# Reading substitutions in a minibinder against a Blastomonas TetR domain

The target is the transcriptional regulator TetR C-terminal Proteobacteria type domain-containing protein from unclassified Blastomonas.

Target sequence: MMETRCASMMEPLSDISADSDPPRGILTKFAHAFVDALSEPEVLGLQRVASAEGFRNPEIADIFFSCGHDTAYDHLANYLVTISDPSIDLATLRRWSIVFYAMIQGDAVARLVVGAAPVSKTEIDAYIDLAVGWLLDRASIPDGVVT

Starting binder: MSRRERRRREAAELISEFIANNKAAVKFLEDNPDSVVNDPLVIAYLMQLDYALGAMEEDFKENDGDPEAIREIQEFRRLVRALLRRIRRRRRRQ

Co-folded model of the target and the binder:
Amino acid sequence: MMETRCASMMEPLSDISADSDPPRGILTKFAHAFVDALSEPEVLGLQRVASAEGFRNPEIADIFFSCGHDTAYDHLANYLVTISDPSIDLATLRRWSIVFYAMIQGDAVARLVVGAAPVSKTEIDAYIDLAVGWLLDRASIPDGVVT
Amino acid sequence: MSRRERRRREAAELISEFIANNKAAVKFLEDNPDSVVNDPLVIAYLMQLDYALGAMEEDFKENDGDPEAIREIQEFRRLVRALLRRIRRRRRRQ
Repeated sequence: MMETRCASMMEPLSDISADSDPPRGILTKFAHAFVDALSEPEVLGLQRVASAEGFRNPEIADIFFSCGHDTAYDHLANYLVTISDPSIDLATLRRWSIVFYAMIQGDAVARLVVGAAPVSKTEIDAYIDLAVGWLLDRASIPDGVVT
Repeated sequence: MSRRERRRREAAELISEFIANNKAAVKFLEDNPDSVVNDPLVIAYLMQLDYALGAMEEDFKENDGDPEAIREIQEFRRLVRALLRRIRRRRRRQ
């Protein structure tokens, strides 16, 4: 049940990969959709419940914690399959998606917990630009080289 | 500089920035009173950070990453895991 609700919160990501924009634009849309999802009080609430219930059974906490992120990782990895060298397996693309989203998220959750100033829009935009550039380079995807 | 060398340099800089940003947060959590670290979101954050660091470590090992960067990732990951274990033990006693 909790995993199903986490997955439904990430459902808007599924529409992004149907877009015909260049890869940089699409990766940027994935990044913004992820940041928007993280800002949702319901997503944070589900993570709190999963973590609190998991202190009796850490294995359950580990599973519940990754539920929503798994959907985001899978959607991005499936997009990368369509634009990457066919020799790169899905597990590798999924690993790169994990790194991509981690770089965008940064310490935002920690700041929320301790009451520090939130990550600014300027900082988030800078993180997104660097993460997108890194991923395009890691996967050897040409950035607008169609011309 | 070759395209491959540029790629390695840029990846290393991005990873170093990621670690630096999160290290400050982990240090703050490590040094603060138990009341701050009792929020279940701290557990969620540390679990996600450990997961991301593992993915970074695996990627660098498979792609001839800088050995010093790999050591930095491994050292930071050990800190994160130690803090996570400490917090989980404390919550189980409650």

Every structure and binding outcome here comes from computation rather than experiment.

## E17R+Y51I

Q: How does E17R+Y51I change predicted binding to the target?

A: It boosts predicted binding. The binder's Tyr51 lies against target Tyr73 and Ile98 and hydrogen-bonds to Arg94, whereas Ile51 keeps only the Ile98 contact. A compact hydrophobic side chain may fit better here. Binder position 17 only grazes the target as either glutamate or arginine. Nearby, binder Arg4 and Arg8 replace Arg7 in pairing with target Asp137. Neither substitution can be credited alone, and both are carried forward in the working design.

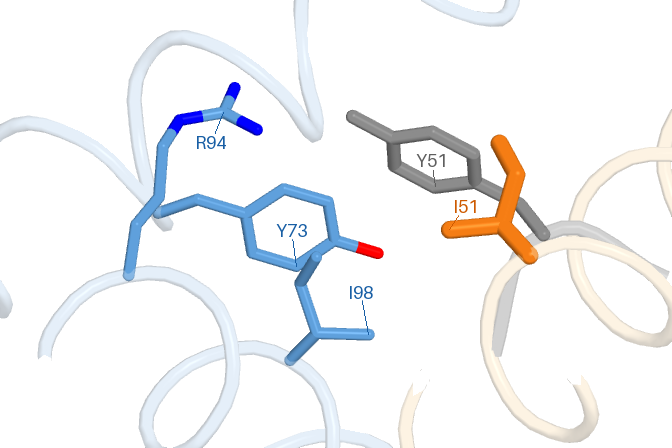
Y51I beside target Tyr73, Arg94 and Ile98, with the old side chain gray, the new one orange and target residues blue. Dashes in these pictures mark polar contacts in a single prediction; some don't hold up in repeat predictions, and the text doesn't count them.

## A52L

Q: Weaker or stronger in the prediction: the binder with A52L?

A: Much weaker. Ala52, on the binder's second helix, sits lightly against target Ile98 and Ala102. Leucine makes fuller contact with Ala102, so the contacts alone do not explain the drop. The helix may need a small residue here to lie close to the target.

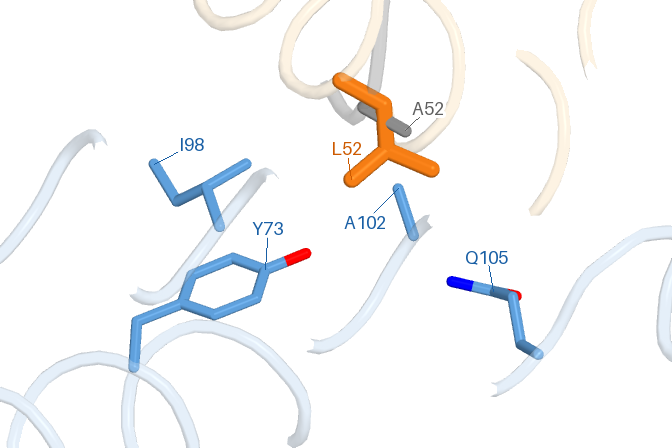
A52L with target Tyr73, Ile98, Ala102 and Gln105.

## D59N+R88D

Q: Is D59N+R88D predicted to be harmful or helpful to the complex?

A: Very harmful, and the binder can no longer be placed reliably. In the working design, Asp59 hydrogen-bonds to target Trp96 and forms a salt bridge with Arg138. Asparagine has a similar shape but lacks the charge for that bridge. Binder Arg88 has no consistent target contact, which makes D59N the likelier cause, though the charge reversal on the third helix could also matter.

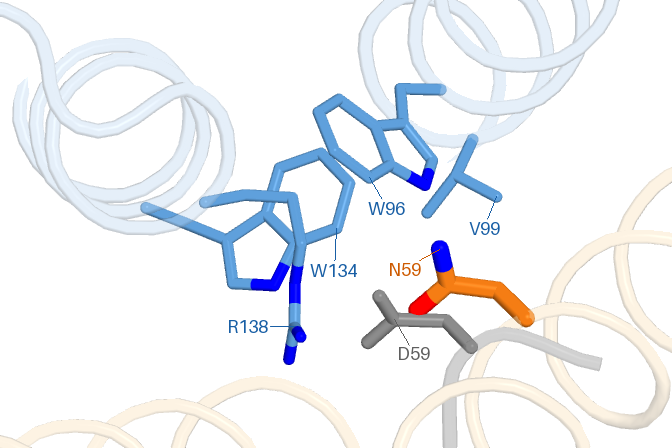
D59N with target Trp96, Val99, Trp134 and Arg138.

## L41W+Q48S

Q: Is the target expected to be bound less tightly after L41W+Q48S?

A: Yes, far less tightly. The binder's Leu41 nestles against target Gln47, Arg48 and Leu112, while tryptophan leaves them and only brushes Ser51, suggesting that its ring does not fit. Shortening binder Gln48 to serine leaves little contact with target His69. The first helix also loses its salt bridges to target Asp137 and Asp143. Either substitution could be responsible.

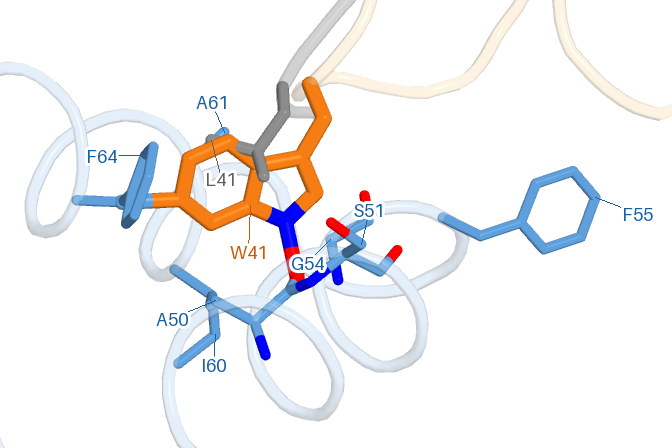
L41W, with the old binder laid onto the new pose, near target Ser51, Phe55, Ala61 and Phe64.

## R7H

Q: Following R7H, how does predicted binding compare with that of the working design?

A: The variant is predicted to bind better. Arg7, on the binder's first helix, forms a salt bridge with target Asp143 but also lies near the like-charged Arg24. Histidine is shorter and mostly uncharged, and it settles against target Leu130 and Gly133. Relieving repulsion while adding close contact plausibly outweighs the lost bridge. R7H joins the working design.

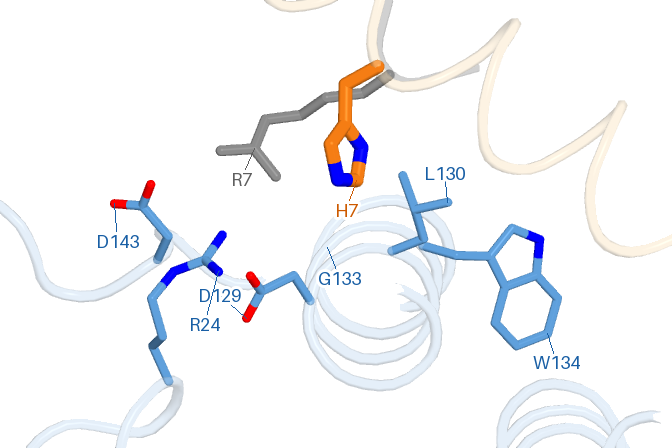
R7H with target Arg24, Leu130, Gly133 and Asp143.

## A25T

Q: What's the predicted verdict on A25T?

A: Neutral, with binding about unchanged. Threonine turns the slight contact between binder Ala25 and target Ala110 into a fuller one, while binder His7 slips off target Leu130 and Gly133. The position seems to have room for a slightly larger residue without rewarding it. The working design keeps alanine.

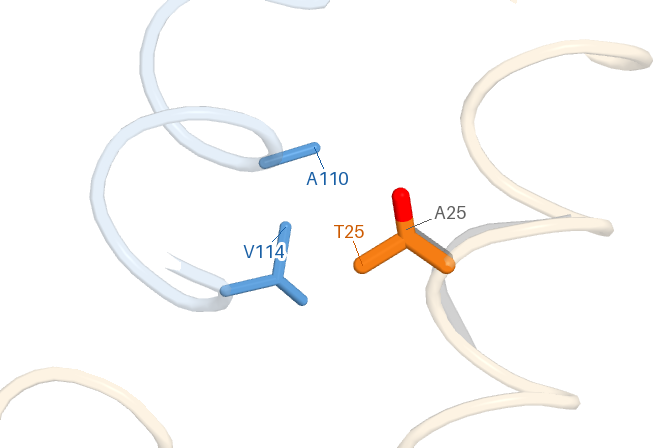
A25T with target Ala110 and Val114.

## P40A+R92A

Q: Briefly, what does P40A+R92A do to modelled binding?

A: It leaves modelled binding roughly as is. Pro40, at the start of the binder's second helix, contacts target Arg48, Ser51 and Ala52, with a backbone hydrogen bond to Ser51. Alanine gives these up and skims target Ala61 and Asp62. Binder position 92 loses its faint contact with target Phe55 and Pro58. New contacts, including binder Ile43 with target Asp62 and binder Arg91 with target Pro58, may compensate. The pair is not adopted.

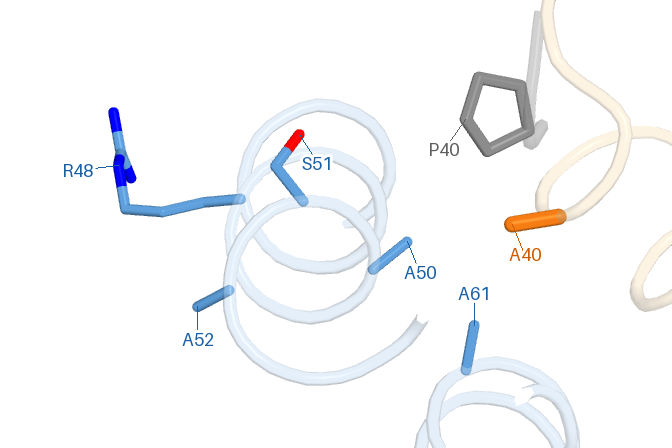
P40A with target Arg48, Ser51, Ala52 and Ala61.

## Q48I+R92Y

Q: Does Q48I+R92Y make predicted binding weaker or stronger?

A: Weaker. Isoleucine at binder position 48 still meets target His69, and Tyr92 makes fuller contact with target Phe55 than arginine does. Binder His7 loses its contacts, but it also does so in the neutral A25T variant, so the contacts offer no clear explanation. Glutamine's polar tip may suit the surroundings of His69 better, although that substitution is not isolated.

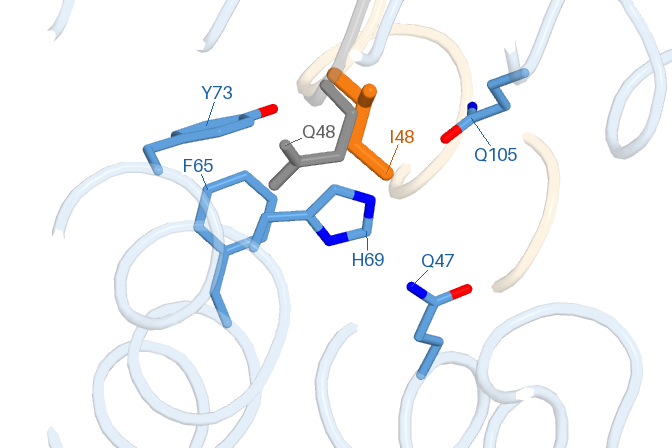
Q48I with target Phe65, His69, Tyr73 and Gln105.

## Y45Q+I51N

Q: In the model, does Y45Q+I51N harm or help the complex?

A: It harms the modelled complex greatly. The binder's Tyr45 covers target Val109, Ala110 and Val113, of which glutamine retains only Val109. Binder Ile51 rests on target Ile98, whereas asparagine merely grazes Ile98 and Tyr73. Binder Val42 also loses target Val113. Both substitutions put polar amides against hydrophobic surface, a likely reason for the drop, though their shares cannot be separated.

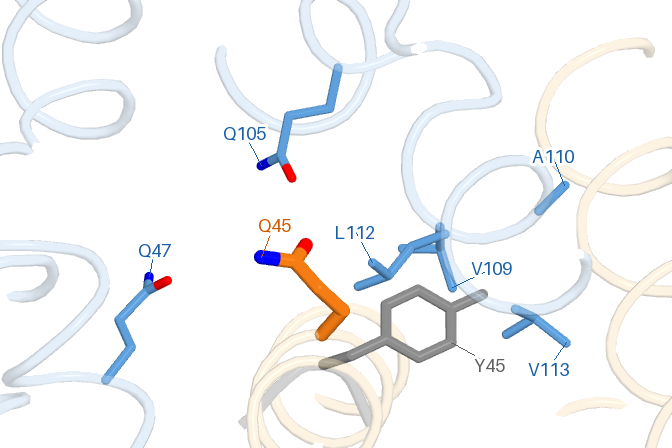
Y45Q with target Val109, Ala110, Leu112 and Val113.

## A55S

Q: Will predicted binding be less tight after A55S?

A: Yes, much less tight. The binder's Ala55 sits against target Ile98. Serine keeps that contact and adds target Arg95, but its hydroxyl gains no hydrogen bond. Burying a polar group without a partner costs energy, which may be why so small a change has so large an effect.

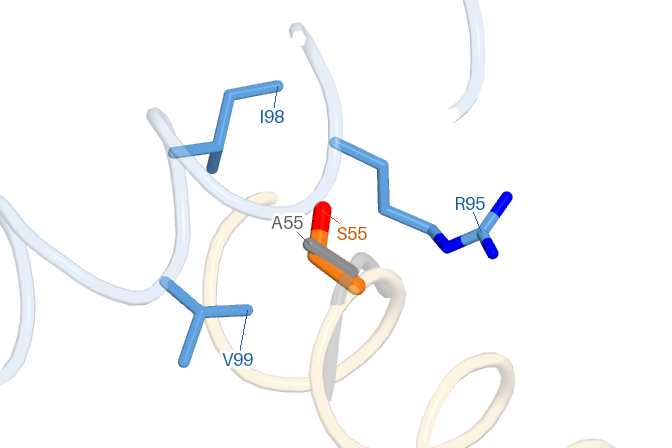
A55S with target Arg95, Ile98 and Val99.

## F18R+L41Y

Q: With F18R+L41Y, how is the binder expected to compare with the working design?

A: It is expected to bind far worse. The binder's Phe18 lies over target Ala102 and Gly106. Arginine hydrogen-bonds to the backbone of target Ala102 and Met103, but brings a charge onto a largely nonpolar patch. Tyrosine at binder position 41 exchanges leucine's contacts with target Arg48, Leu112 and Val113 for Gln47 and Val109. The result echoes the L41W variant, although neither aromatic replacement is tested alone.

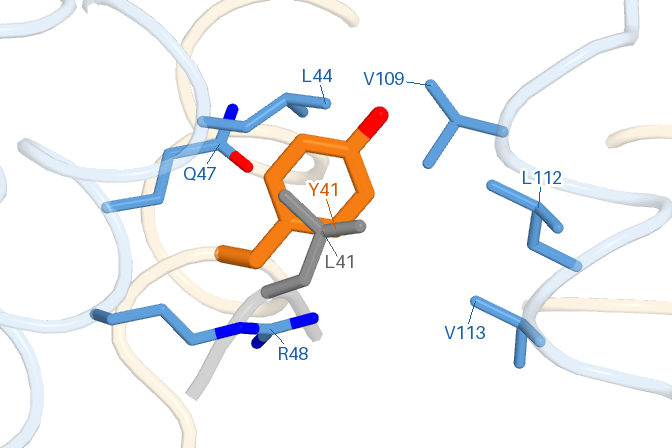
L41Y with target Gln47, Arg48, Val109, Leu112 and Val113.

## F18W+L29R

Q: What verdict does the prediction give on F18W+L29R?

A: Unfavourable, with weaker predicted binding. Tryptophan at binder position 18 keeps phenylalanine's contacts with target Ala102 and Gly106 and hydrogen-bonds to their backbone. Binder Leu29 touches target Val114, while arginine moves to Val113 and bonds to its backbone. The added hydrogen bonds bring no net benefit, perhaps because the larger ring fits less well or because the leucine's hydrophobic contact is lost.

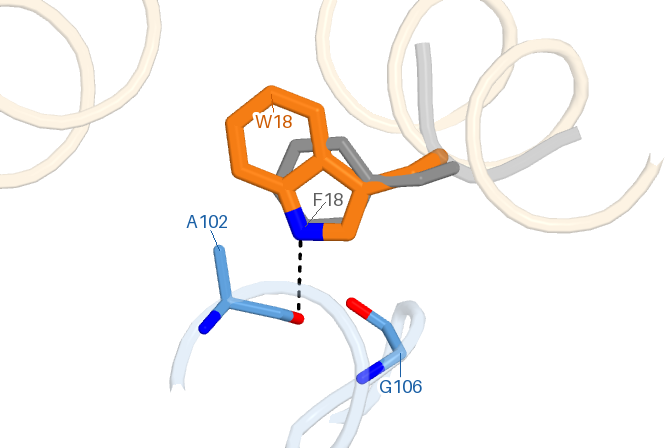
F18W with target Ala102 and Gly106.

## R8K

Q: In short, how does R8K affect computed binding?

A: Computed binding stays about the same. The binder's Arg8 forms a salt bridge with target Asp137, and lysine preserves it while lying against that residue. Either positive side chain appears to serve. The working design retains arginine.

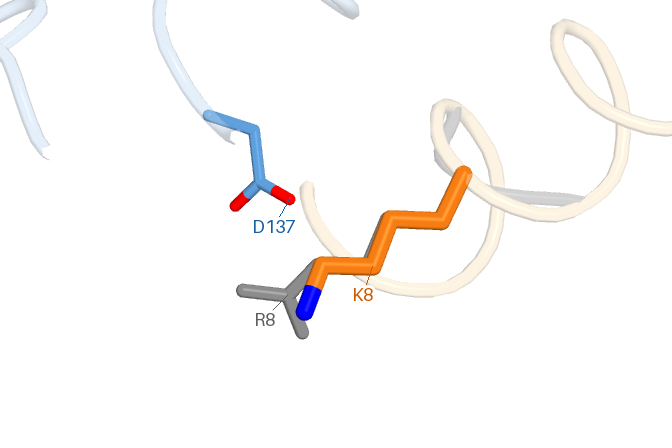
R8K with target Asp137.

## Y45W+D59N

Q: Weaker or stronger, as modelled: the binder with Y45W+D59N?

A: Far weaker, and the binder's position is too uncertain for new contacts to be read. Tryptophan may be too bulky where binder Tyr45 meets target Val109, Ala110 and Val113. However, D59N again removes the charge that pairs with target Arg138. Both variants containing it lose a dependable pose, which points toward Asp59 without proving the case, and leaves the effect of Y45W open.

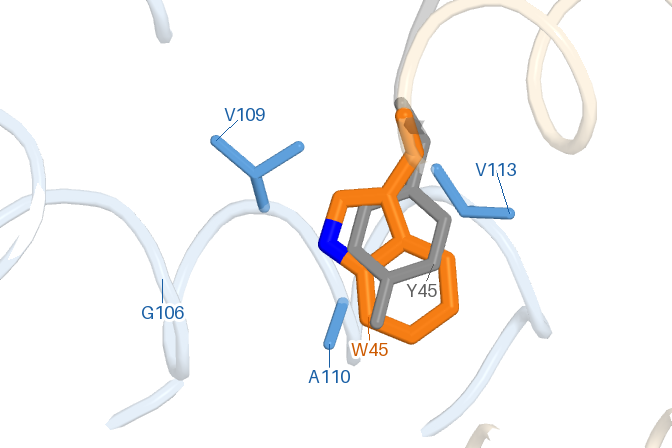
Y45W with target Gly106, Val109, Ala110 and Val113.

## A11S+E62D

Q: Is A11S+E62D expected to help or harm the complex?

A: It is expected to harm it. The binder's Ala11 rests against the ring of target Trp134, which the more polar serine hardly reaches. Aspartate at binder position 62 preserves glutamate's salt bridge with target Arg95. On the first helix, His7 loses its contacts and Arg8 loses its bridge to target Asp137. This suggests that A11S loosens that helix, though the shorter acid may contribute.

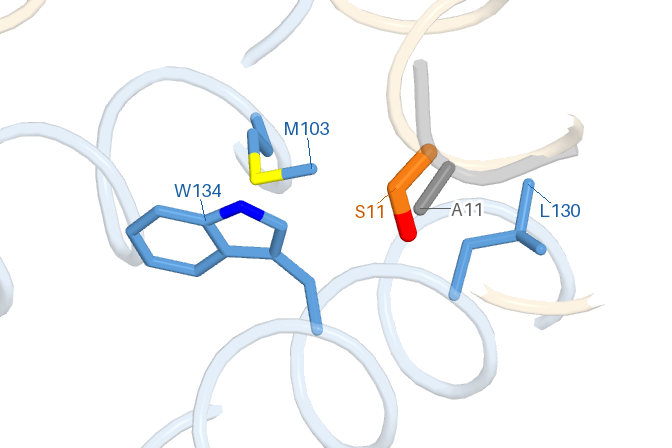
A11S with target Met103, Leu130 and Trp134.

## L41V

Q: Does the model have the target bound less tightly after L41V?

A: Yes, less tightly. The binder's Leu41 reaches target Arg48, Leu112 and Val113. The shorter valine loses Arg48 and makes only glancing contact with Ser51, Leu112 and Val113. Taken with the tryptophan and tyrosine variants, this suggests that the site needs leucine's size and shape as well as its hydrophobicity.

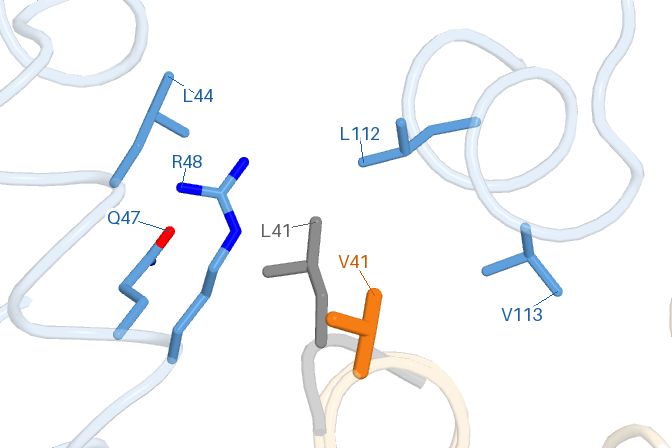
L41V with target Leu44, Gln47, Arg48, Leu112 and Val113.

## V42T+E62M

Q: After V42T+E62M, how does modelled binding compare with that of the working design?

A: Modelled binding is worse. Threonine replaces a methyl group of binder Val42 with a hydroxyl and keeps little of its contact with target Val113. Methionine at binder position 62 cannot form glutamate's salt bridge and only skims target Thr92 and Arg95. A hydrophobic contact and a charge pair are weakened together, so either could account for the result.

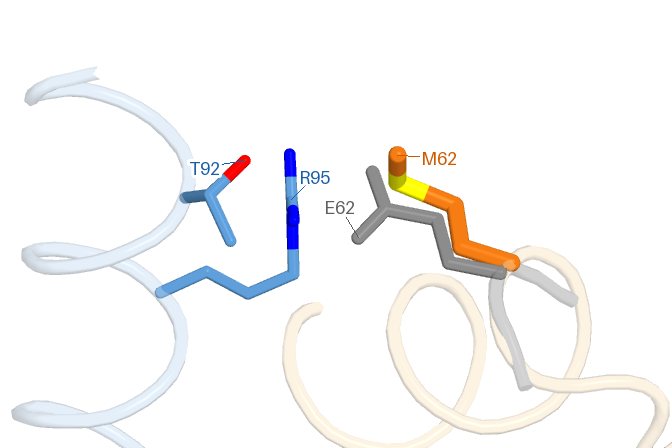
E62M with target Thr92 and Arg95.

## A44S+M56L

Q: What's the computed verdict on A44S+M56L?

A: Neutral, with little change in predicted binding. Serine at binder position 44 touches target Phe65 more lightly than alanine does, while leucine at position 56 preserves methionine's hydrophobic contact with target Val99. Binder Asp39 loses its salt bridge with target Arg48, and binder Leu41 and Val42 lose some contact, at no evident net cost. The pair is tolerated but not adopted.

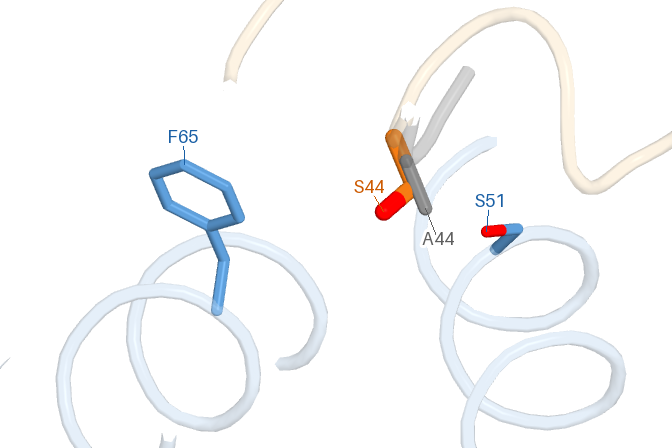
A44S with target Ser51 and Phe65.

## The resulting design

The best design overall carries R7H+E17R+Y51I. It is predicted to bind far better than the starting binder, and its interface is modelled with confidence.

Final binder: MSRRERHRREAAELISRFIANNKAAVKFLEDNPDSVVNDPLVIAYLMQLDIALGAMEEDFKENDGDPEAIREIQEFRRLVRALLRRIRRRRRRQ

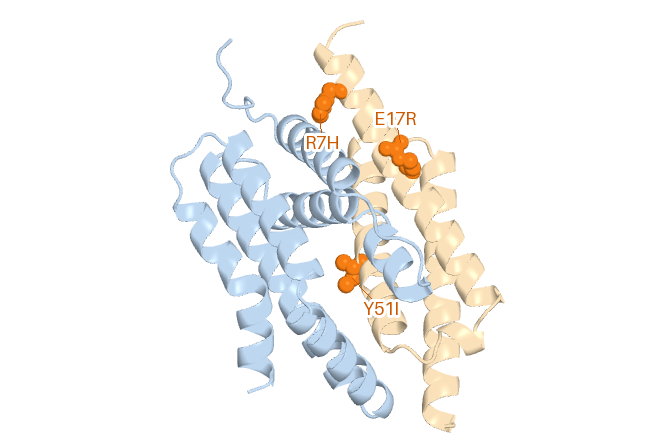
The whole final complex, with the target pale blue, the binder pale orange and the side chains that differ from the start as orange spheres.

## What this target wants from a binder

The predictions favor a closely fitted, largely hydrophobic face on the binder's second helix. Leu41, Val42 and Tyr45 cover the target patch running from Val109 to Val113. Binder Ile51, Ala52 and Ala55 face target Ile98 and Ala102, with methionine or leucine at position 56 against target Val99. The clearest evidence, from single substitutions, supports leucine at 41 and alanine at 52 and 55.

At the far end of that helix, the predictions favor acidic residues, with binder Asp59 meeting target Trp96 and Arg138, and binder Glu62 meeting target Arg95. On the first helix, they favor histidine over arginine at position 7 and accept either arginine or lysine at position 8, opposite target Asp137. Binder Ala11 against target Trp134, Phe18 over target Ala102 and Gly106, and Gln48 beside target His69 also seem worth keeping. Support for these three, like that for binder positions 42, 45, 51, 59 and 62, comes from paired substitutions.

The predictions argue against extra bulk at binder position 52, a hydroxyl at 55, shorter or aromatic residues at 41, polar replacements across the hydrophobic patches, and loss of charge at 59. A positive side chain near target Arg24 also looks best avoided. An added contact or hydrogen bond is no guarantee of better predicted binding when the side chain's size or polarity is a poor match for its site.